# Designing a nanobody against an acidic patch on a DsrE family protein

How does a binder cover a surface where aspartates and glutamates are interspersed with leucine and valines? Nonpolar groups benefit from burial, while carboxylates resist losing their water. This is the problem posed by our site on a DsrE family protein from Halobacteriales.

Target sequence: MQVVFHHARREEAEHVLANVENLLGDDTVAVEDVAVVANADGVRTLTARSEHAIRVRTLREDDGVRFAACRNSLRSRDIEASALADGVETVPAGVGELARLQDDGYGYVKD

Starting nanobody (VHH): EVQLVESGGGLVQAGGSLRLSCVASGITFGGYATAWYRQPPGNERDWVATIALRKTNYADSVKGRFTVSRDNAKNTLYLQMNSLEPEDTATYYCWDKKHDIWGQGTLVTVSS

All structures here are predicted, and every change in binding is a computed estimate rather than a measurement. Numbering is sequential along each chain, not by an antibody scheme. Mutations always belong to the binder, mostly in its binding loops, CDR1 to CDR3. Each mutant is built on and compared with the current lead, initially the starting design.

## 1. T28G + G31I + Y32K + L53M

Problem: What follows from three CDR1 mutations and a more flexible hydrophobic residue in CDR2?

Solution: Computed binding goes down. In the lead, binder Y32 hydrogen-bonds to the backbone of target E21, and binder L53 nestles among target L24, V31, V34 and V65. The mutant has no reliable pose, so disturbed packing is only a possible explanation.

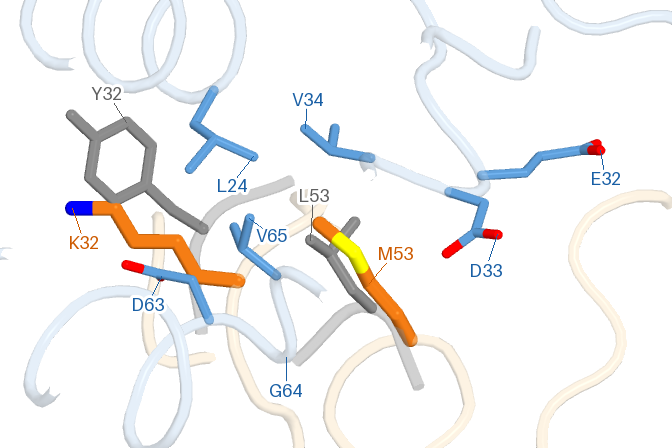
L53M and Y32K near target L24, V34 and V65, with old side chains gray, new ones orange and target residues blue. These views use one predicted model apiece and draw its polar contacts as dashes; the text counts only contacts that most of the models share.

## 2. Y32H + A52K

Problem: How does a smaller ring in CDR1 combine with a positive charge in CDR2?

Solution: The pair is computed to be unfavorable. Binder A52 rests against target D63, seemingly an inviting place for lysine, while Y32 lies on target L24 and G25. The mutant cannot be placed with confidence, leaving the loss unexplained.

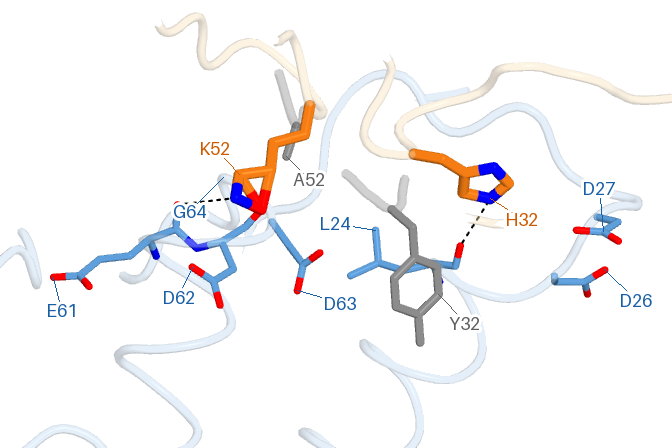
A52K and Y32H near target L24, E61, D62 and D63.

## 3. T28I + G30A + A52L + K97R

Problem: What does added nonpolar bulk do, alongside a conservative CDR3 swap?

Solution: It is expected to reduce affinity. Isoleucine lacks the hydroxyl of binder T28, a residue that hydrogen-bonds to the backbone of target D27, and leucine might crowd target D63. With the pose uncertain, both remain conjectures.

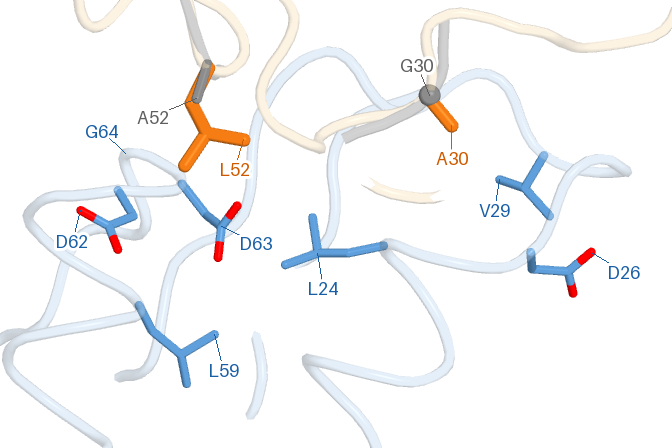
A52L and G30A overlaid on the lead's pose, near target V29, D62 and D63.

## 4. T28I + G31A + A52P + R54Q

Problem: Suppose CDR2 gains a proline and loses a charge, while CDR1 becomes more hydrophobic?

Solution: Computed binding falls, and no dependable pose emerges. Binder R54 forms a salt bridge with target D33 that neutral glutamine cannot reproduce. Proline also restricts the backbone, so several causes are plausible.

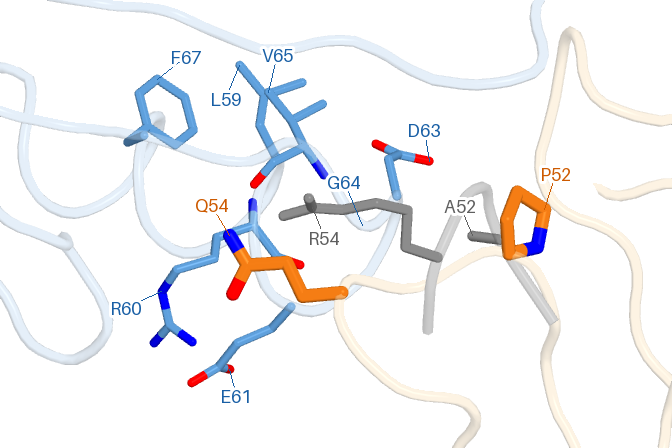
R54Q and A52P overlaid on the lead's pose, near target E61, D63 and G64.

## 5. I27L + Y32K + L53I + R54Y

Problem: What if two aliphatic residues become their isomers, while a ring and a charge trade loops?

Solution: The combination is computed to be unfavorable, with no trustworthy pose. Binder I27 only grazes target D27, so the likelier costs are reshaping L53, which touches many target residues, losing the Y32 ring, or removing the charge beside target D33.

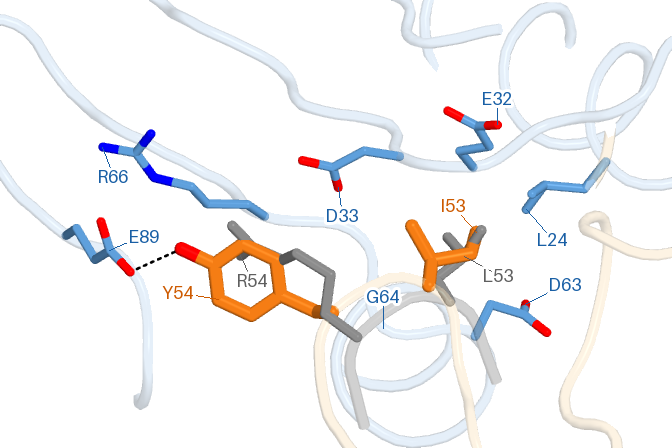
L53I and R54Y near target L24, E32 and D33.

## 6. Y32K + A33R + A52V + R54P

Problem: How does the binder respond to two positive charges in CDR1 and a more nonpolar CDR2?

Solution: Predicted affinity drops, and the binding mode is unresolved. Binder A33 just reaches target D62 and D63, attractive partners for arginine, but R54P gives up the charge paired with target D33. Added net positive charge is apparently not enough.

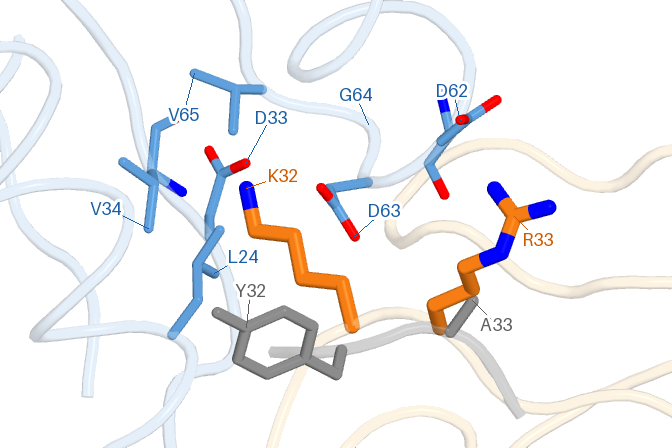
Y32K and A33R overlaid on the lead's pose, near target L24, D62 and D63.

## 7. F29Y + R54K

Problem: What comes of adding a hydroxyl in CDR1 and exchanging basic residues in CDR2?

Solution: Computed binding goes up. Binder F29 had no stable contact, whereas tyrosine brushes target D27, V29 and A30. Binder K54 still lies against target D33 but lacks the salt bridge, and Y32 loses its hydrogen bond to target E21. These contacts hardly explain the gain. Both mutations carry forward in the new lead.

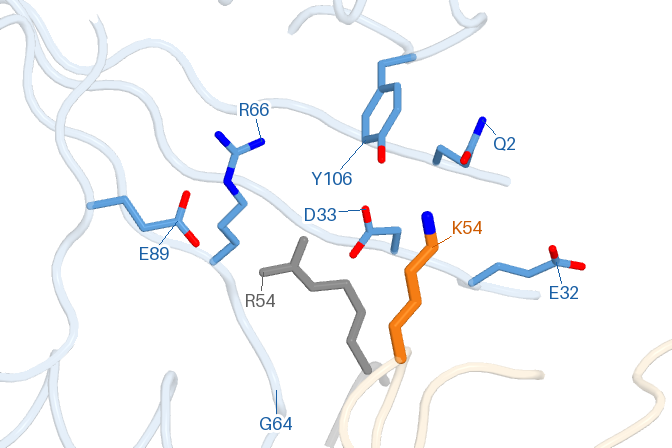
R54K near target Q2, E32 and D33.

## 8. G30I + A52K + K54R + H99R

Problem: What happens with a bulkier CDR1 residue and basic substitutions in both other loops?

Solution: This set is expected to enhance affinity greatly. Where alanine rested on target D63, binder K52 hydrogen-bonds to the backbone of target E61 and lies against D62. Binder R54 adds a hydrogen bond to target Q2 and a salt bridge to E32. Binder R99 pairs with target D27, which histidine had only skimmed, while I30 makes no lasting contact.

Elsewhere, binder Y32 and K55 gain hydrogen bonds to target D63 and the V65 backbone, respectively. Binder K97 loses a salt bridge to target D63, and K98 loses some packing. Better pairing with the acidic surface probably helps, though no mutation is isolated. All four enter the current lead.

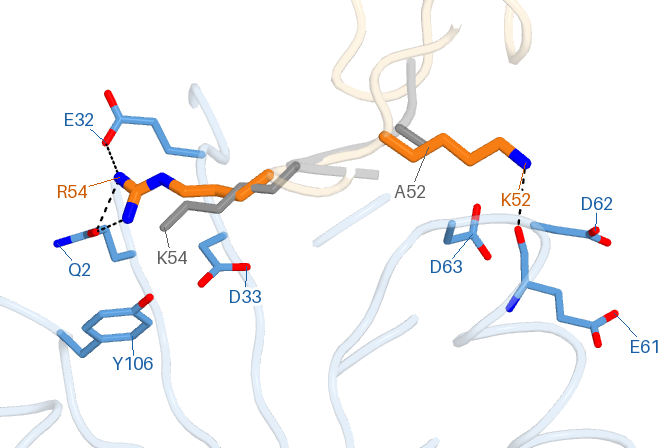
K54R and A52K near target Q2, E32, E61 and D62.

## 9. Y29I + Y32G + L53R + R54Q

Problem: What if CDR1 gives up two rings and the CDR2 arginine moves back one position?

Solution: Computed binding goes down sharply, with no credible pose. In the lead, binder Y29 covers target T28, V29 and A30, and Y32 touches target L24 and D63. Removing these rings likely sacrifices packing, while R53 would bring charge into a largely hydrophobic spot.

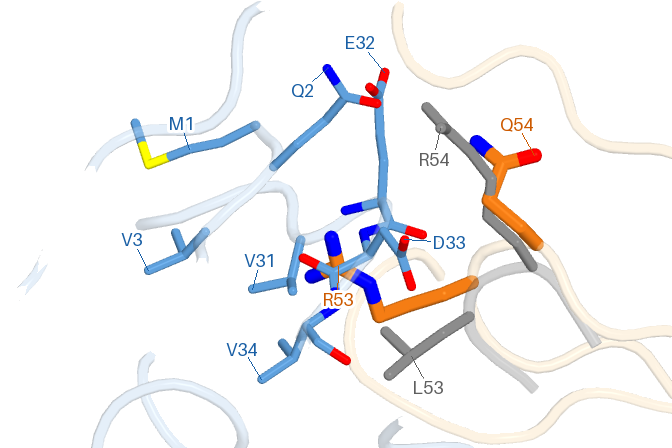
L53R and R54Q overlaid on the lead's pose, near target V31, E32, D33 and V34.

## 10. T28K + Y32H + R54K + R99H

Problem: How do a lysine and a histidine in CDR1 fare when two arginines are replaced?

Solution: The mutant is computed to be favorable. Binder H32 keeps tyrosine's packing on target L24 and its hydrogen bond to D63, while K28 stays peripheral. Binder K54 retains target Q2 and D33 but drops the E32 salt bridge, and H99 meets target D27 with a hydrogen bond instead of a salt bridge.

The contacts do not account for the improvement, and this becomes the current lead. Notice that it contains both mutations from mutant 2, so their effect appears to depend on the surrounding sequence.

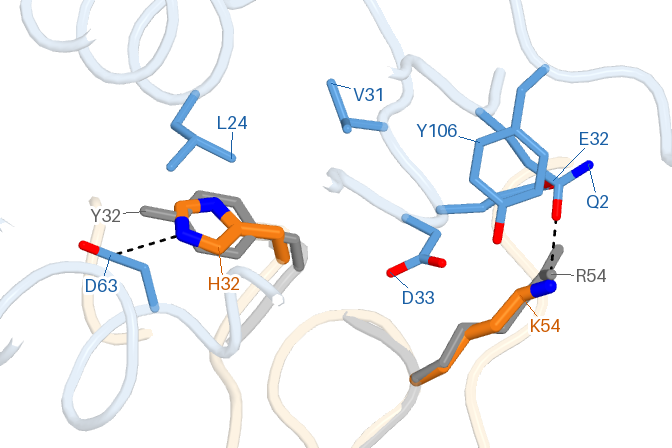
R54K and Y32H near target Q2, L24, D33 and D63.

## 11. K28R + Y29W + L53Y + K55S

Problem: What is the effect of two larger aromatics, with two lysines replaced?

Solution: A large loss of affinity is expected, and the pose is uncertain. Tyrosine may not fit the space that binder L53 fills. Serine may also be too short to replace binder K55, which hydrogen-bonds to the backbone of target V65.

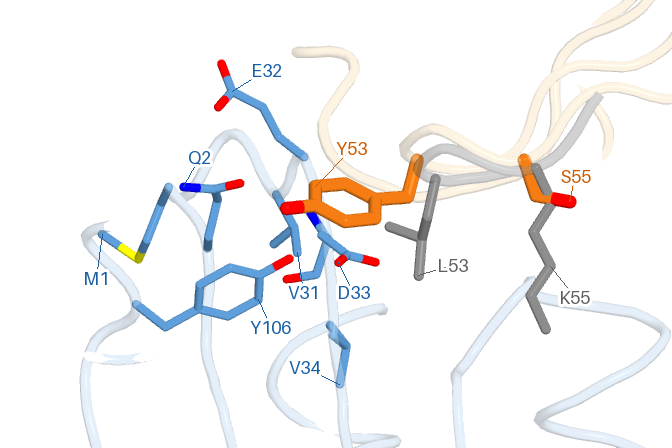
L53Y and K55S overlaid on the lead's pose, near target V31, E32 and V34.

## 12. Y29F + H32Y + K52A + N57D

Problem: Where do three returns to starting residues and a new CDR2 aspartate take us?

Solution: They are computed to be strongly unfavorable, leaving no convincing pose. Alanine cannot match the reach of binder K52 across target E61, D62 and D63. Binder N57 has no regular target partner, but aspartate there could still be repelled by so acidic a surface.

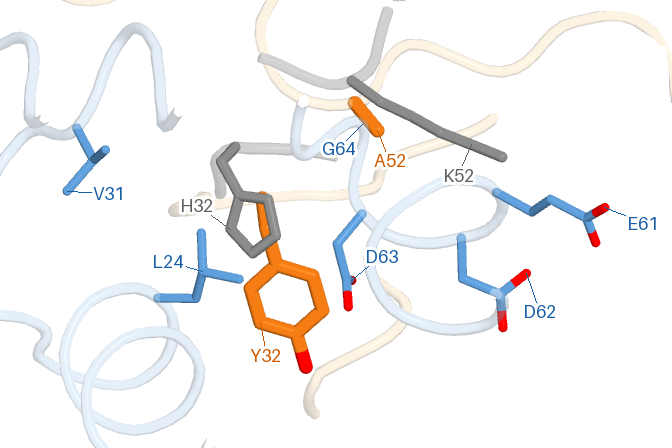
K52A and H32Y near target L24, E61, D62 and D63.

## 13. K28L + L53F + K97R + K98R

Problem: What if two CDR3 lysines become arginines as the other loops gain hydrophobic character?

Solution: Computed binding falls steeply. Binder K97 forms a salt bridge with target D62, and K98 with target D27, each adding a backbone hydrogen bond. Arginine keeps the charge but changes its geometry, and F53 may be too bulky. Without a reliable pose, these possibilities cannot be separated.

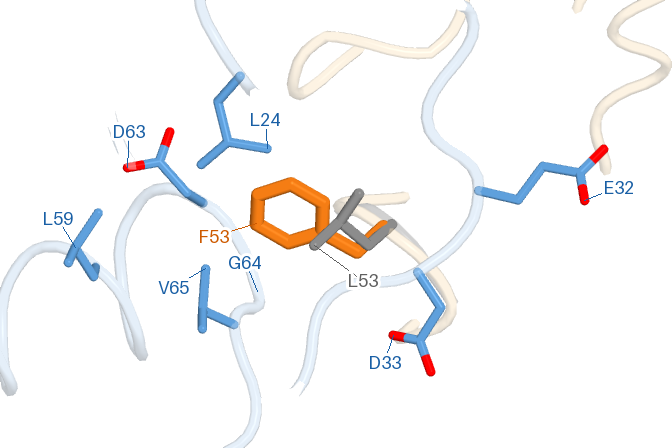
L53F overlaid on the lead's pose, near target L24, G64 and V65.

## 14. Y29Q + A33G

Problem: What do an amide in place of a ring and one methyl fewer do to CDR1?

Solution: They are expected to reduce affinity substantially. Binder Q29 keeps only target A30 from tyrosine's T28, V29 and A30 patch, and G33 loses alanine's faint contact with target D62. Hydrogen bonds from binder K55, K98 and H99 also disappear, suggesting that CDR1 helps seat the other loops.

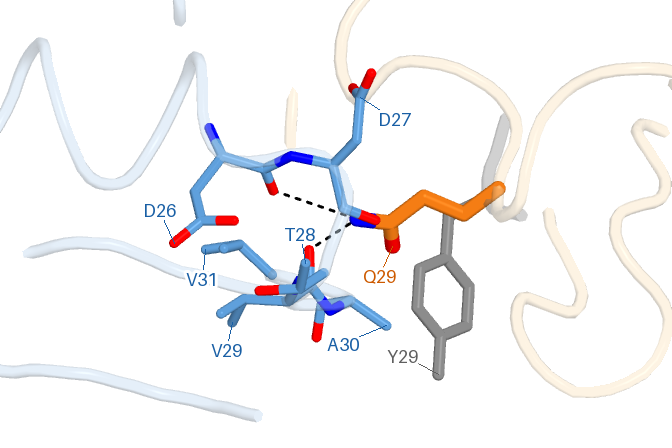
Y29Q near target T28, V29 and A30.

## 15. Y29W + K52H + L53Y + K54E

Problem: How does a charge reversal in CDR2 play out alongside three aromatic substitutions?

Solution: The result is computed to be highly unfavorable, with no well-defined pose. Binder E54 would face target D33, where repulsion is likely. Histidine at 52 is shorter than lysine and mostly neutral, and L53 is again replaced by a bulky ring.

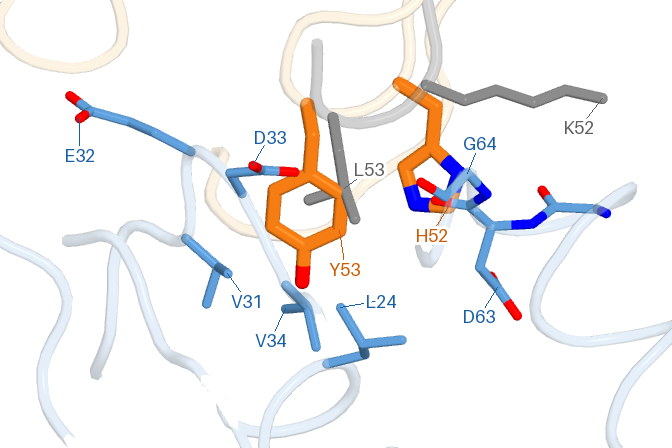
L53Y and K52H overlaid on the lead's pose, near target V31, V34, D62 and D63.

## 16. K28R + Y29F + H32Y + K98R

Problem: What happens when basic residues stay basic and rings stay rings?

Solution: Computed binding goes down markedly, and the mutant's placement is unreliable. Arginine might disturb binder K98's bonds to target D27 and the L24 backbone. Yet F29 and Y32 both occurred in an earlier lead, so the cause remains unclear.

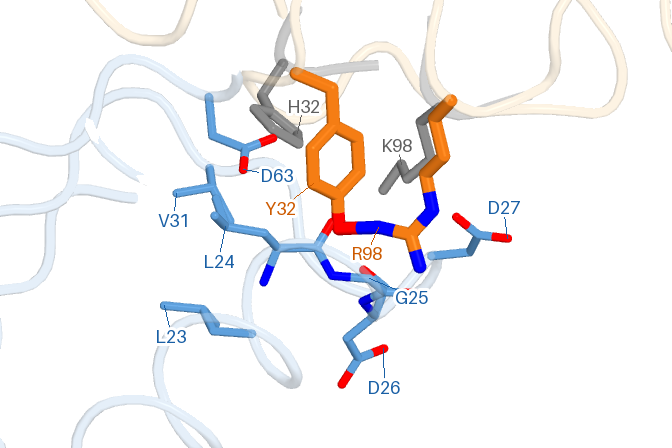
H32Y and K98R overlaid on the lead's pose, near target L24, D27 and D63.

## What this target wants from a binder

Mutant 10 is the best design overall, with a confidently modelled interface and far better predicted binding than the start. It carries T28K + F29Y + G30I + Y32H + A52K + R54K.

Final sequence: EVQLVESGGGLVQAGGSLRLSCVASGIKYIGHATAWYRQPPGNERDWVATIKLKKTNYADSVKGRFTVSRDNAKNTLYLQMNSLEPEDTATYYCWDKKHDIWGQGTLVTVSS

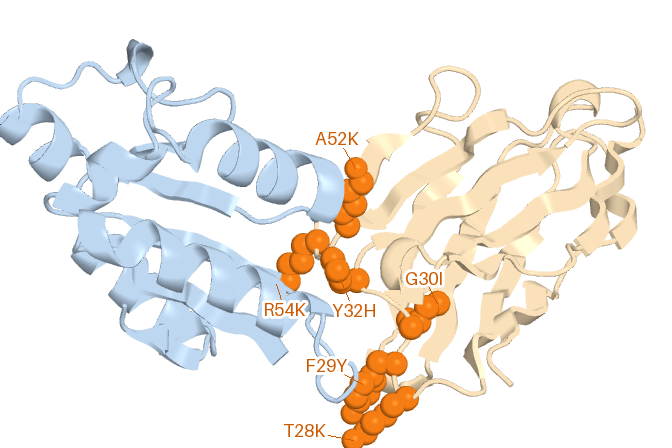
The final complex, with the target pale blue, the binder pale orange and side chains that differ from the start as orange spheres.

The predictions favor a hydrophobic center surrounded by basic and hydrogen-bonding residues. Binder L53 supplies that center, against target L24, V31, V34 and V65. In CDR1, they favor tyrosine at 29 over target T28 to A30, and at 32 a polar ring, histidine in the best design, spanning target L24 and D63.

Around these, the preferred binder has K52 along target E61 to D63, lysine or arginine at 54 near target Q2 and D33, and K55 at the target V65 backbone. In CDR3, binder K97 pairs with target D62, while K98 and H99 engage target D27.

The predictions argue against replacing L53, removing the CDR1 rings, or making position 54 neutral or acidic, although each was tested only alongside other mutations. They also caution against assuming that arginine can stand in for lysine, or that more salt bridges mean a better design.